Substitutions in a nanobody designed against a Duganella RelE/ParE toxin

The target is a type II toxin-antitoxin system RelE/ParE family toxin from Duganella.

Target sequence: MSNPSGTSAKCTIRWSSPAEAAMRKTLDHIFLQDPFAAAMVKKRLTAALDVISLQPNIGTPARTKSPRRFPIPKTGHVIEYRFAGNQVVITRWARHAQVRKL

Starting nanobody, numbered sequentially along the chain: QVQLQESGGGLVQAGGSLRLSCAASGSTDLIMIMGWYRQAPGKEREFVAGIRWLGDTKYADSVKGRFTISRDNDTVYLQMNSLKPEDTAVYYCAALGADENRRSSRYRYWGQGTQVTVSS

In silico complex, binder last:
Amino acid sequence: MSNPSGTSAKCTIRWSSPAEAAMRKTLDHIFLQDPFAAAMVKKRLTAALDVISLQPNIGTPARTKSPRRFPIPKTGHVIEYRFAGNQVVITRWARHAQVRKL
Amino acid sequence: QVQLQESGGGLVQAGGSLRLSCAASGSTDLIMIMGWYRQAPGKEREFVAGIRWLGDTKYADSVKGRFTISRDNDTVYLQMNSLKPEDTAVYYCAALGADENRRSSRYRYWGQGTQVTVSS
Repeated sequence: MSNPSGTSAKCTIRWSSPAEAAMRKTLDHIFLQDPFAAAMVKKRLTAALDVISLQPNIGTPARTKSPRRFPIPKTGHVIEYRFAGNQVVITRWARHAQVRKL
Repeated sequence: QVQLQESGGGLVQAGGSLRLSCAASGSTDLIMIMGWYRQAPGKEREFVAGIRWLGDTKYADSVKGRFTISRDNDTVYLQMNSLKPEDTAVYYCAALGADENRRSSRYRYWGQGTQVTVSS
């Protein structure tokens, strides 16, 4: 079943510096108060990034097709990202209720 | 539960290099930080290096510039260069994360240790 010549492309995930810093602050804060919740956010973020890396079109596009939004299940947070070619860049980490308005 | 298995210790001449590895298994989703401690005979266990799952690193002053910690998934490495006789110790892998049995508590898991001996 496995084929070493397979063409399935897994996009590279990168974080903008502001998005990474915001995510780190959130997880550090949660870890100090509720370590199990921090571990669960980590698990769900990792799963979301895996999905996006395989299906970069899955997030909900803005009116200009970018950035795309992907709410991370059960965490109260959303990531915004853009992709081109084989690269995904996470551009924002935010609480779900902080959706931008046009 | 989390289990930690170290490898890569041994005997090396001063100025030499070694690379330690630590593989985590079990409930690794609970781990937020992995790192290394060491204990020389007759001394207390001391921090050497740590890495958060996000990639941030921290080092004891005594090893900065000589040791490099890195991570690949649930495996953590310690590259030890320019080794000195005072680096001789048992090196322990450690993981800090949520306690599986007490959700509000942090818990530190330990490996069994690997001996590093630096001869002059």

All structures and effects on binding are computed predictions, and none has been tested by experiment.

1. I31->S in CDR1 sharply lowers predicted affinity. I31 hydrogen-bonds to target K42 through its backbone, which serine could also do, yet the variant cannot be placed reliably on the target. The isoleucine side chain may be needed to hold the loop in shape.

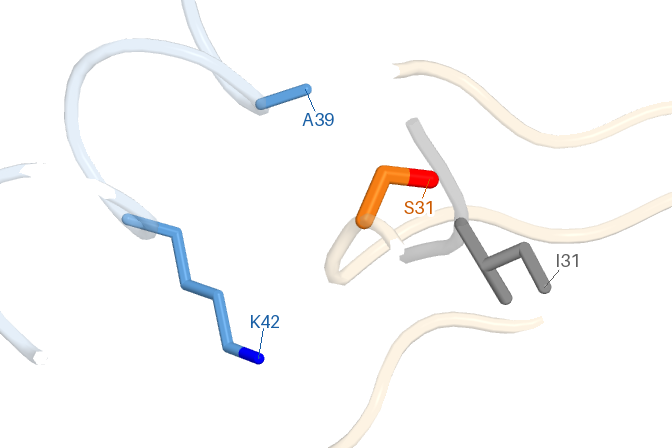
I31->S near target A39 and K42, with the old side chain in gray, the new one in orange and target residues in blue. Only one of the repeated predictions is pictured each time, with dashes for its possible hydrogen bonds; a bond that most other predictions lack is treated as absent in the text.

2. L30->E, also in CDR1, is expected to hurt badly. L30 lies against target F36, and with glutamate no dependable binding mode emerges. A carboxylate is probably a poor replacement for leucine beside an aromatic ring.

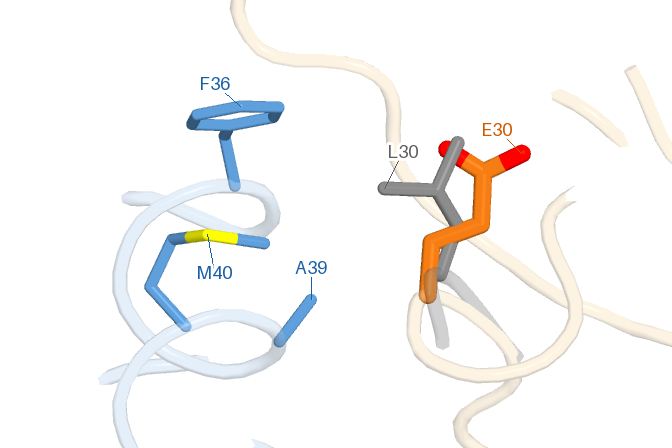
L30->E, laid onto the earlier pose, with target F36, A39 and M40.

3. R52->N/L54->K in CDR2 is predicted to be very harmful. R52 forms a salt bridge with target D28, and L54 touches target M23. The variant, whose placement is uncertain, removes one charge and adds another at a nonpolar contact, so either substitution could be responsible.

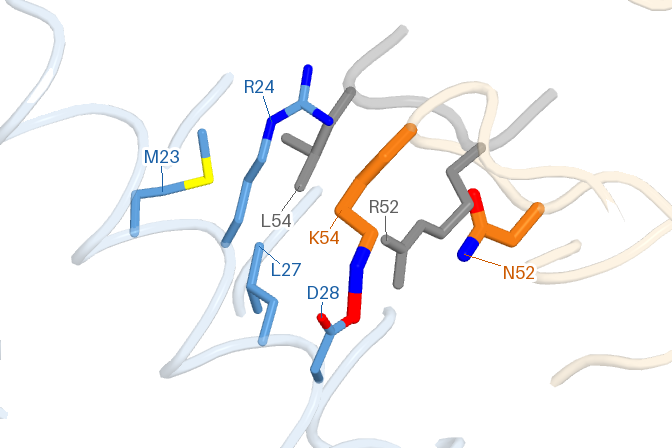
R52->N/L54->K with target M23, R24, L27 and D28.

4. With A98->L in CDR3, predicted affinity is lower. The alanine sits against target P35 and F36, while the leucine variant finds no convincing fit. There may be room for little more than a methyl group here.

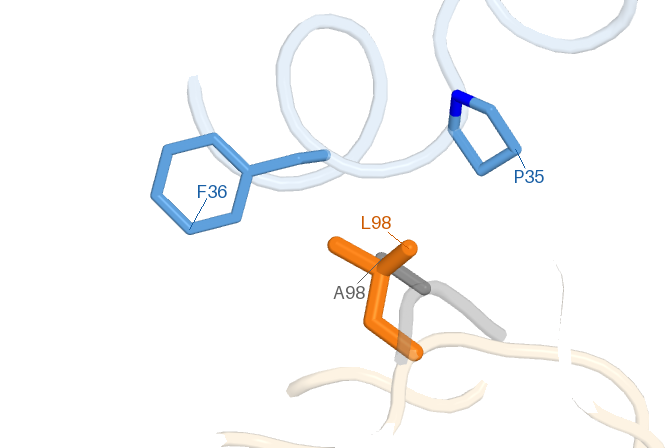
A98->L beside target P35 and F36.

5. R106->P in CDR3 is predicted to be harmless, though no improvement. Proline keeps the arginine's contacts with target F31 and P35 but gives up its hydrogen bonds to the backbone of target F31 and L32. The salt bridge from binder D29 to target K43 also disappears, so these polar interactions seem dispensable. The starting design remains the parent sequence.

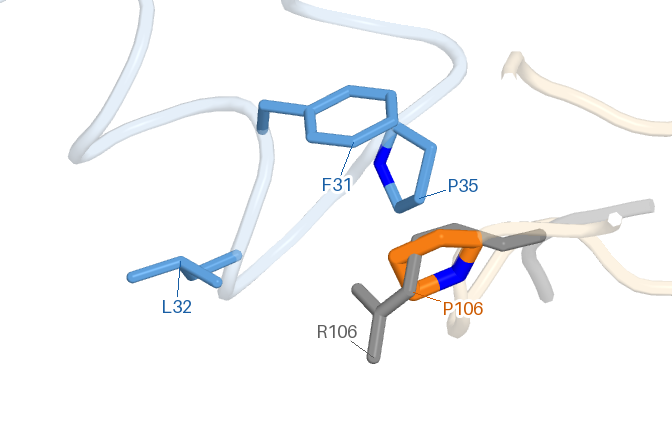
R106->P with target F31, L32 and P35.

6. L54->V raises predicted affinity. Valine keeps the contact with target M23 and adds one with target E20, while binder M32 now reaches target L27. The shorter side chain may let the nanobody settle more closely against this helix. V54 joins the parent sequence.

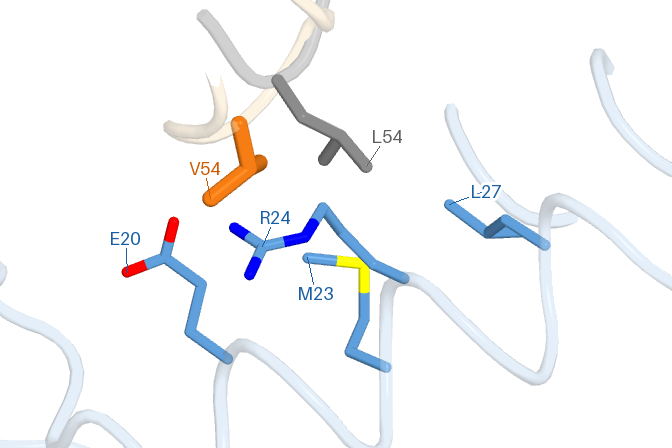
L54->V with target E20, M23, R24 and L27.

7. M32->I/G97->W gives a much lower predicted affinity. M32 in CDR1 nestles among target L27, F31, A38 and K42, whereas G97 in CDR3 only grazes target F31. The variant has no trustworthy modeled position. Branching at 32 or a bulky ring in place of glycine could each disrupt the fit, and their effects cannot be separated.

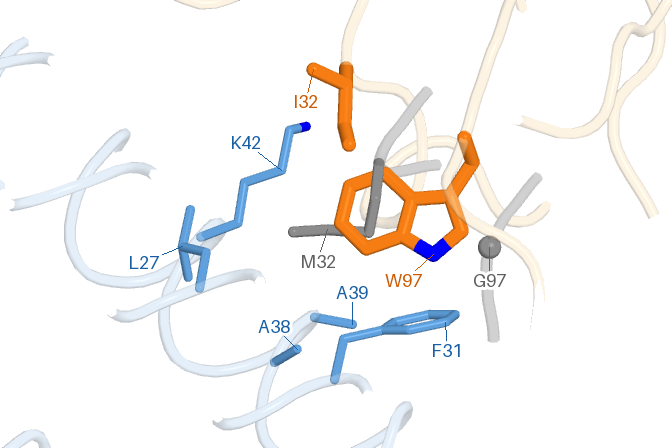
M32->I/G97->W with target L27, F31, A38, A39 and K42.

8. D29->W/R103->H is expected to help. In CDR1, D29 touches only target K43, whereas tryptophan spreads across target F36, A39, M40 and K43, a largely nonpolar surface suited to an indole ring. In CDR3, R103 makes no consistent contact in the parent sequence, while histidine rests against target F36 and forms a backbone-to-backbone hydrogen bond with it. Either or both may account for the gain, and both are carried forward.

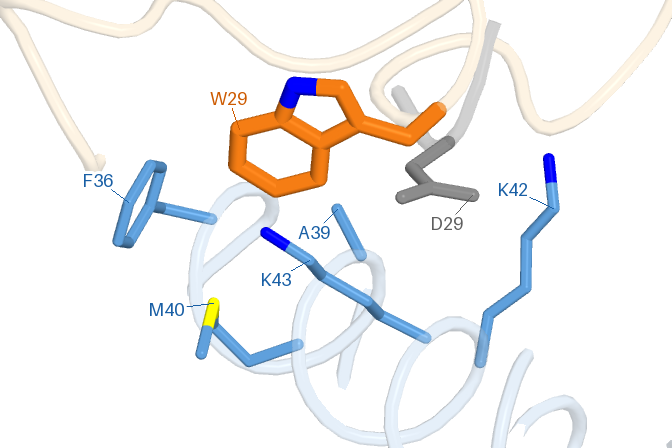
D29->W with target F36, A39, M40, K42 and K43.

9. R106->L is predicted to be harmful. Leucine retains the contacts with target F31 and P35 and loses the hydrogen bonds to the target backbone. Binder A98 gains target F36, but binder M32 loses target L27. Proline gave up the same hydrogen bonds without penalty in an earlier background, so their loss alone does not readily explain the result.

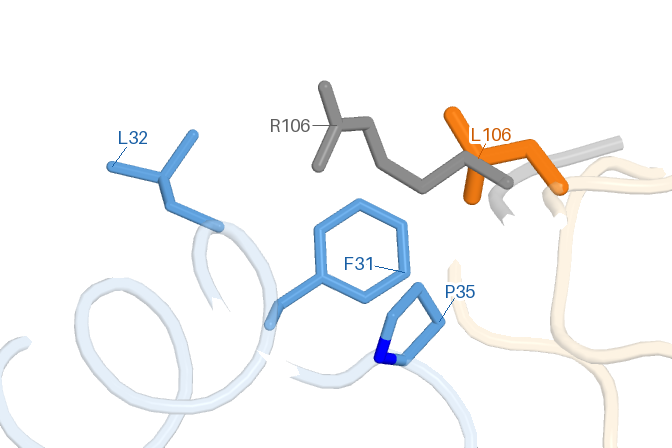
R106->L with target F31, L32 and P35.

10. V54->W leaves predicted affinity about the same. Valine touches just target M23 in the current parent sequence, while tryptophan covers target M23, R24, L27 and D28, and binder W29 gains a backbone hydrogen bond to target K42. The added contacts bring no evident benefit, and V54 stays.

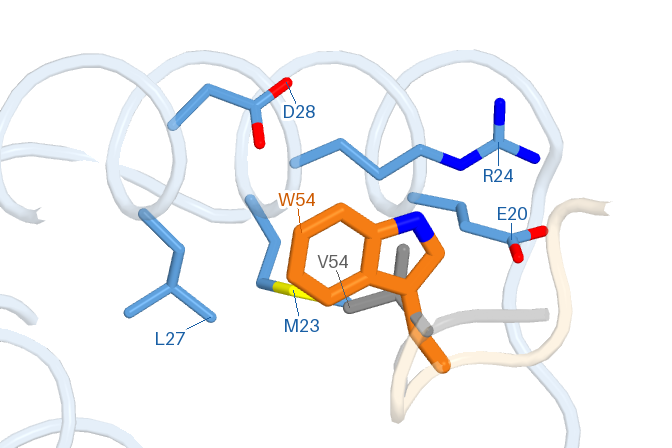
V54->W with target E20, M23, R24, L27 and D28.

11. M32->Q is expected to hurt. Of the methionine's partners, target L27, F31, A38 and K42, glutamine keeps only F31. The two side chains are similar in length, which suggests that a polar amide is ill suited to this mostly hydrophobic patch.

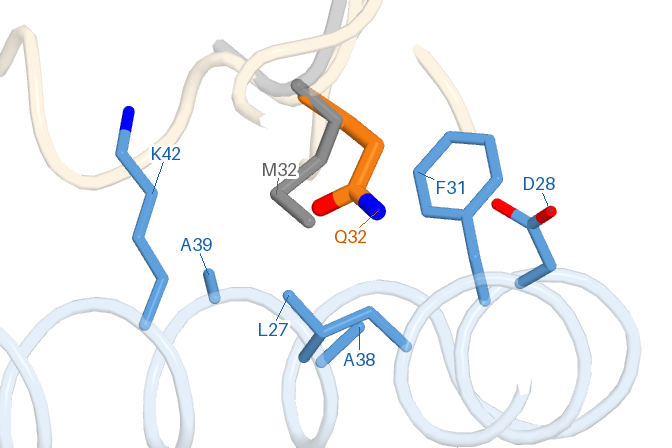
M32->Q with target L27, D28, F31, A38, A39 and K42.

12. Predicted affinity falls with D56->I in CDR2. Isoleucine keeps the contact with target R24 and adds target E20, but both are charged and make poor partners for a hydrocarbon. Aspartate, which formed a salt bridge with that arginine in the starting design, probably offers a better electrostatic match.

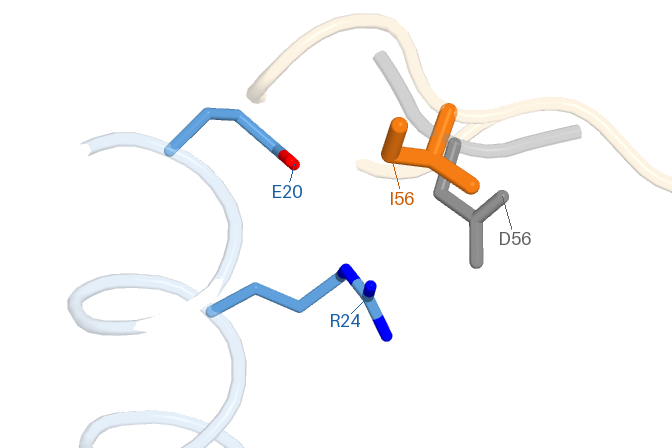
D56->I beside target E20 and R24.

13. W53->Q/V54->R is expected to hurt severely. In CDR2, W53 lies against target L27, K42 and L45, and V54 against target M23, while the variant cannot be positioned with confidence. Losing the large ring is a plausible cause, but so is placing a positive charge near target R24.

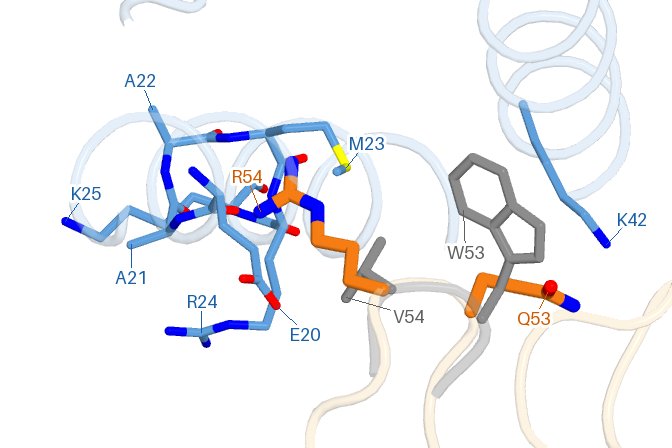
W53->Q/V54->R, laid onto the earlier pose, with target E20, M23, R24 and K42 among the residues drawn.

14. A98->T lowers predicted affinity. Threonine touches both target P35 and F36, where alanine in this parent sequence touches only P35. Since leucine also fared worse, the likely reading is that larger side chains crowd this spot even when they add a contact.

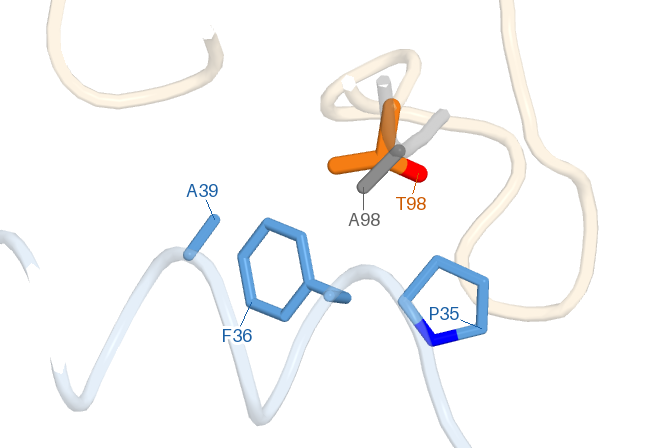
A98->T with target P35, F36 and A39.

15. M32->F is predicted to be helpful. Phenylalanine keeps target L27, F31, A38 and K42 and adds A39, and its rigid, nonpolar ring probably fills the patch better than methionine does. Nearby, binder T28 gains a backbone hydrogen bond to target K42, and binder W53 gains a contact and a backbone hydrogen bond with target R24. The gain comes despite binder W29 and L30 leaving target F36, and W53 leaving target L45. F32 enters the parent sequence.

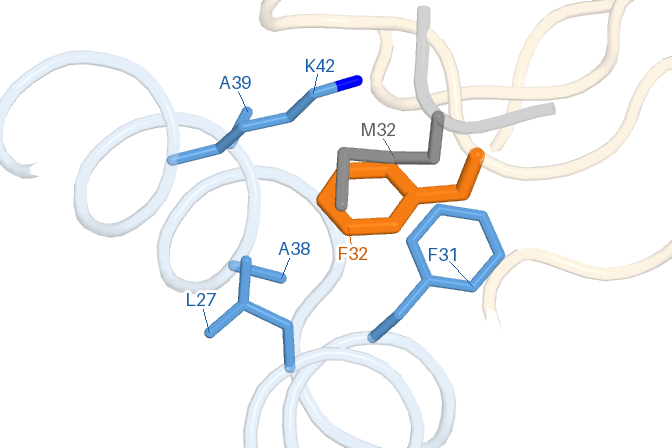
M32->F with target L27, F31, A38, A39 and K42.

16. With I31->R/F32->M, predicted affinity is far lower. The backbone hydrogen bond from position 31 to target K42 is gone, and arginine finds no lasting partner. Methionine reaches only target D28 and F31, while binder W29 loses target K43 and binder W53 loses target D28 and K42. This variant differs from variant 8 only by R31, so the arginine probably adds to the cost of losing the ring, perhaps through repulsion from target K42.

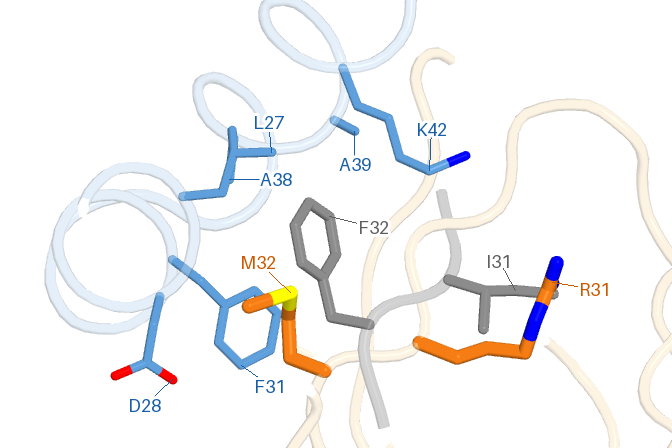
I31->R/F32->M with target L27, D28, F31, A38, A39 and K42.

17. S105->A in CDR3 is predicted to be neutral. Both residues merely brush target P35, so the hydroxyl appears to matter little. Binder W29 regains target F36 and binder D74 forms a salt bridge with target K42, without a net benefit. The parent sequence keeps S105.

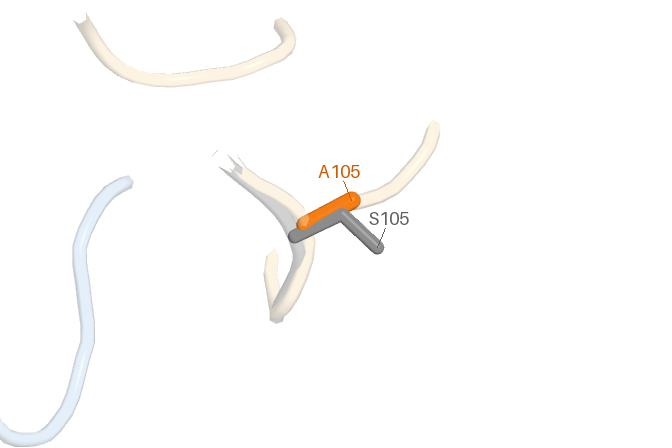
S105->A, with no target residue close enough to be drawn.

18. T28->G in CDR1 brings a large drop in predicted affinity. The nanobody shifts on the target, and the backbone hydrogen bonds from binder positions 28 and 31 to target K42 both disappear. Binder W29 also loses target A39 and K43. New contacts from binder L30, F32 and A98, to target K42, D28 and F31 respectively, do not compensate. Glycine's flexibility may loosen the loop conformation that presents its backbone to the lysine.

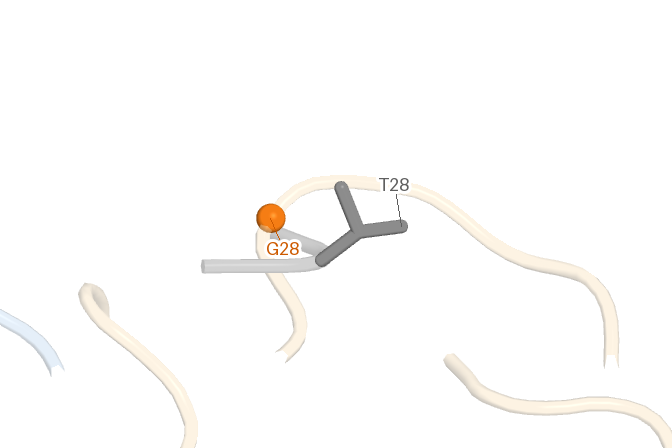
T28->G, with no target residue near enough to be shown.

19. F32->Y is expected to hurt. Tyrosine keeps target L27 and F31 and hydrogen-bonds to the side chain and backbone of target D28, but leaves target A38, A39 and K42. Binder W29 and L30 regain target F36, and binder W53 regains target L45. However, binder T28 loses its bond to target K42, and W53 loses target M23 and its bond to target R24. The hydroxyl seems to draw the ring away from the surface that phenylalanine covers.

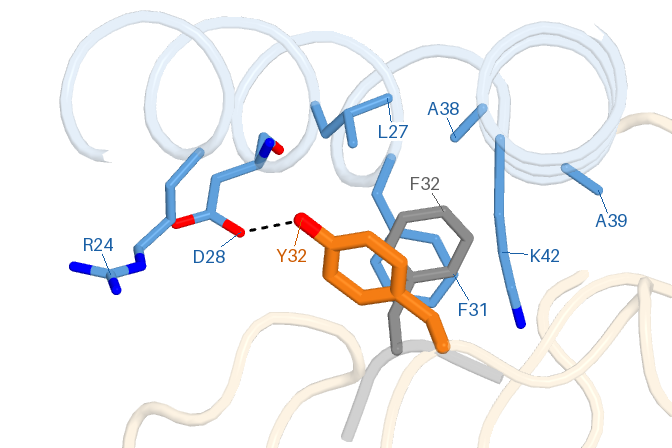
F32->Y with target R24, L27, D28, F31, A38, A39 and K42.

The best design is variant 15, which carries D29->W/M32->F/L54->V/R103->H. Its predicted affinity is far higher than that of the starting nanobody, though confidence in the modeled interface is only moderate.

Final sequence: QVQLQESGGGLVQAGGSLRLSCAASGSTWLIFIMGWYRQAPGKEREFVAGIRWVGDTKYADSVKGRFTISRDNDTVYLQMNSLKPEDTAVYYCAALGADENRHSSRYRYWGQGTQVTVSS

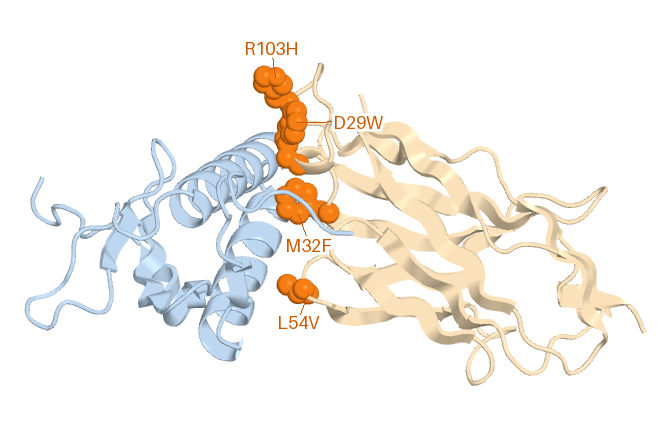
The final complex, with the target in pale blue, the nanobody in pale orange and the substituted side chains as orange spheres.

The predictions favor nonpolar side chains spread over the target's helical surface from M23 to K43. At the center, binder position 32 does best with phenylalanine, which meets target L27, F31, A38, A39 and K42. Binder W53 and W29 flank it, and binder H103 lies against target F36, although none of these three was tested alone. Valine suffices at binder position 54, alanine suits the space beside target P35 and F36 at 98, and arginine or proline serves at 106.

The favored polar features are the backbone hydrogen bonds from binder T28 and I31 to target K42, the salt bridge from binder R52 to target D28, and aspartate at binder position 56 near target R24. In the binder, the predictions argue against glycine at 28, glutamate at 30, serine or arginine at 31, polar groups at 32, larger side chains at 98 and leucine at 106. Extra contacts alone do not ensure higher predicted affinity, especially when they come at the expense of the central hydrophobic packing or the bonds to target K42.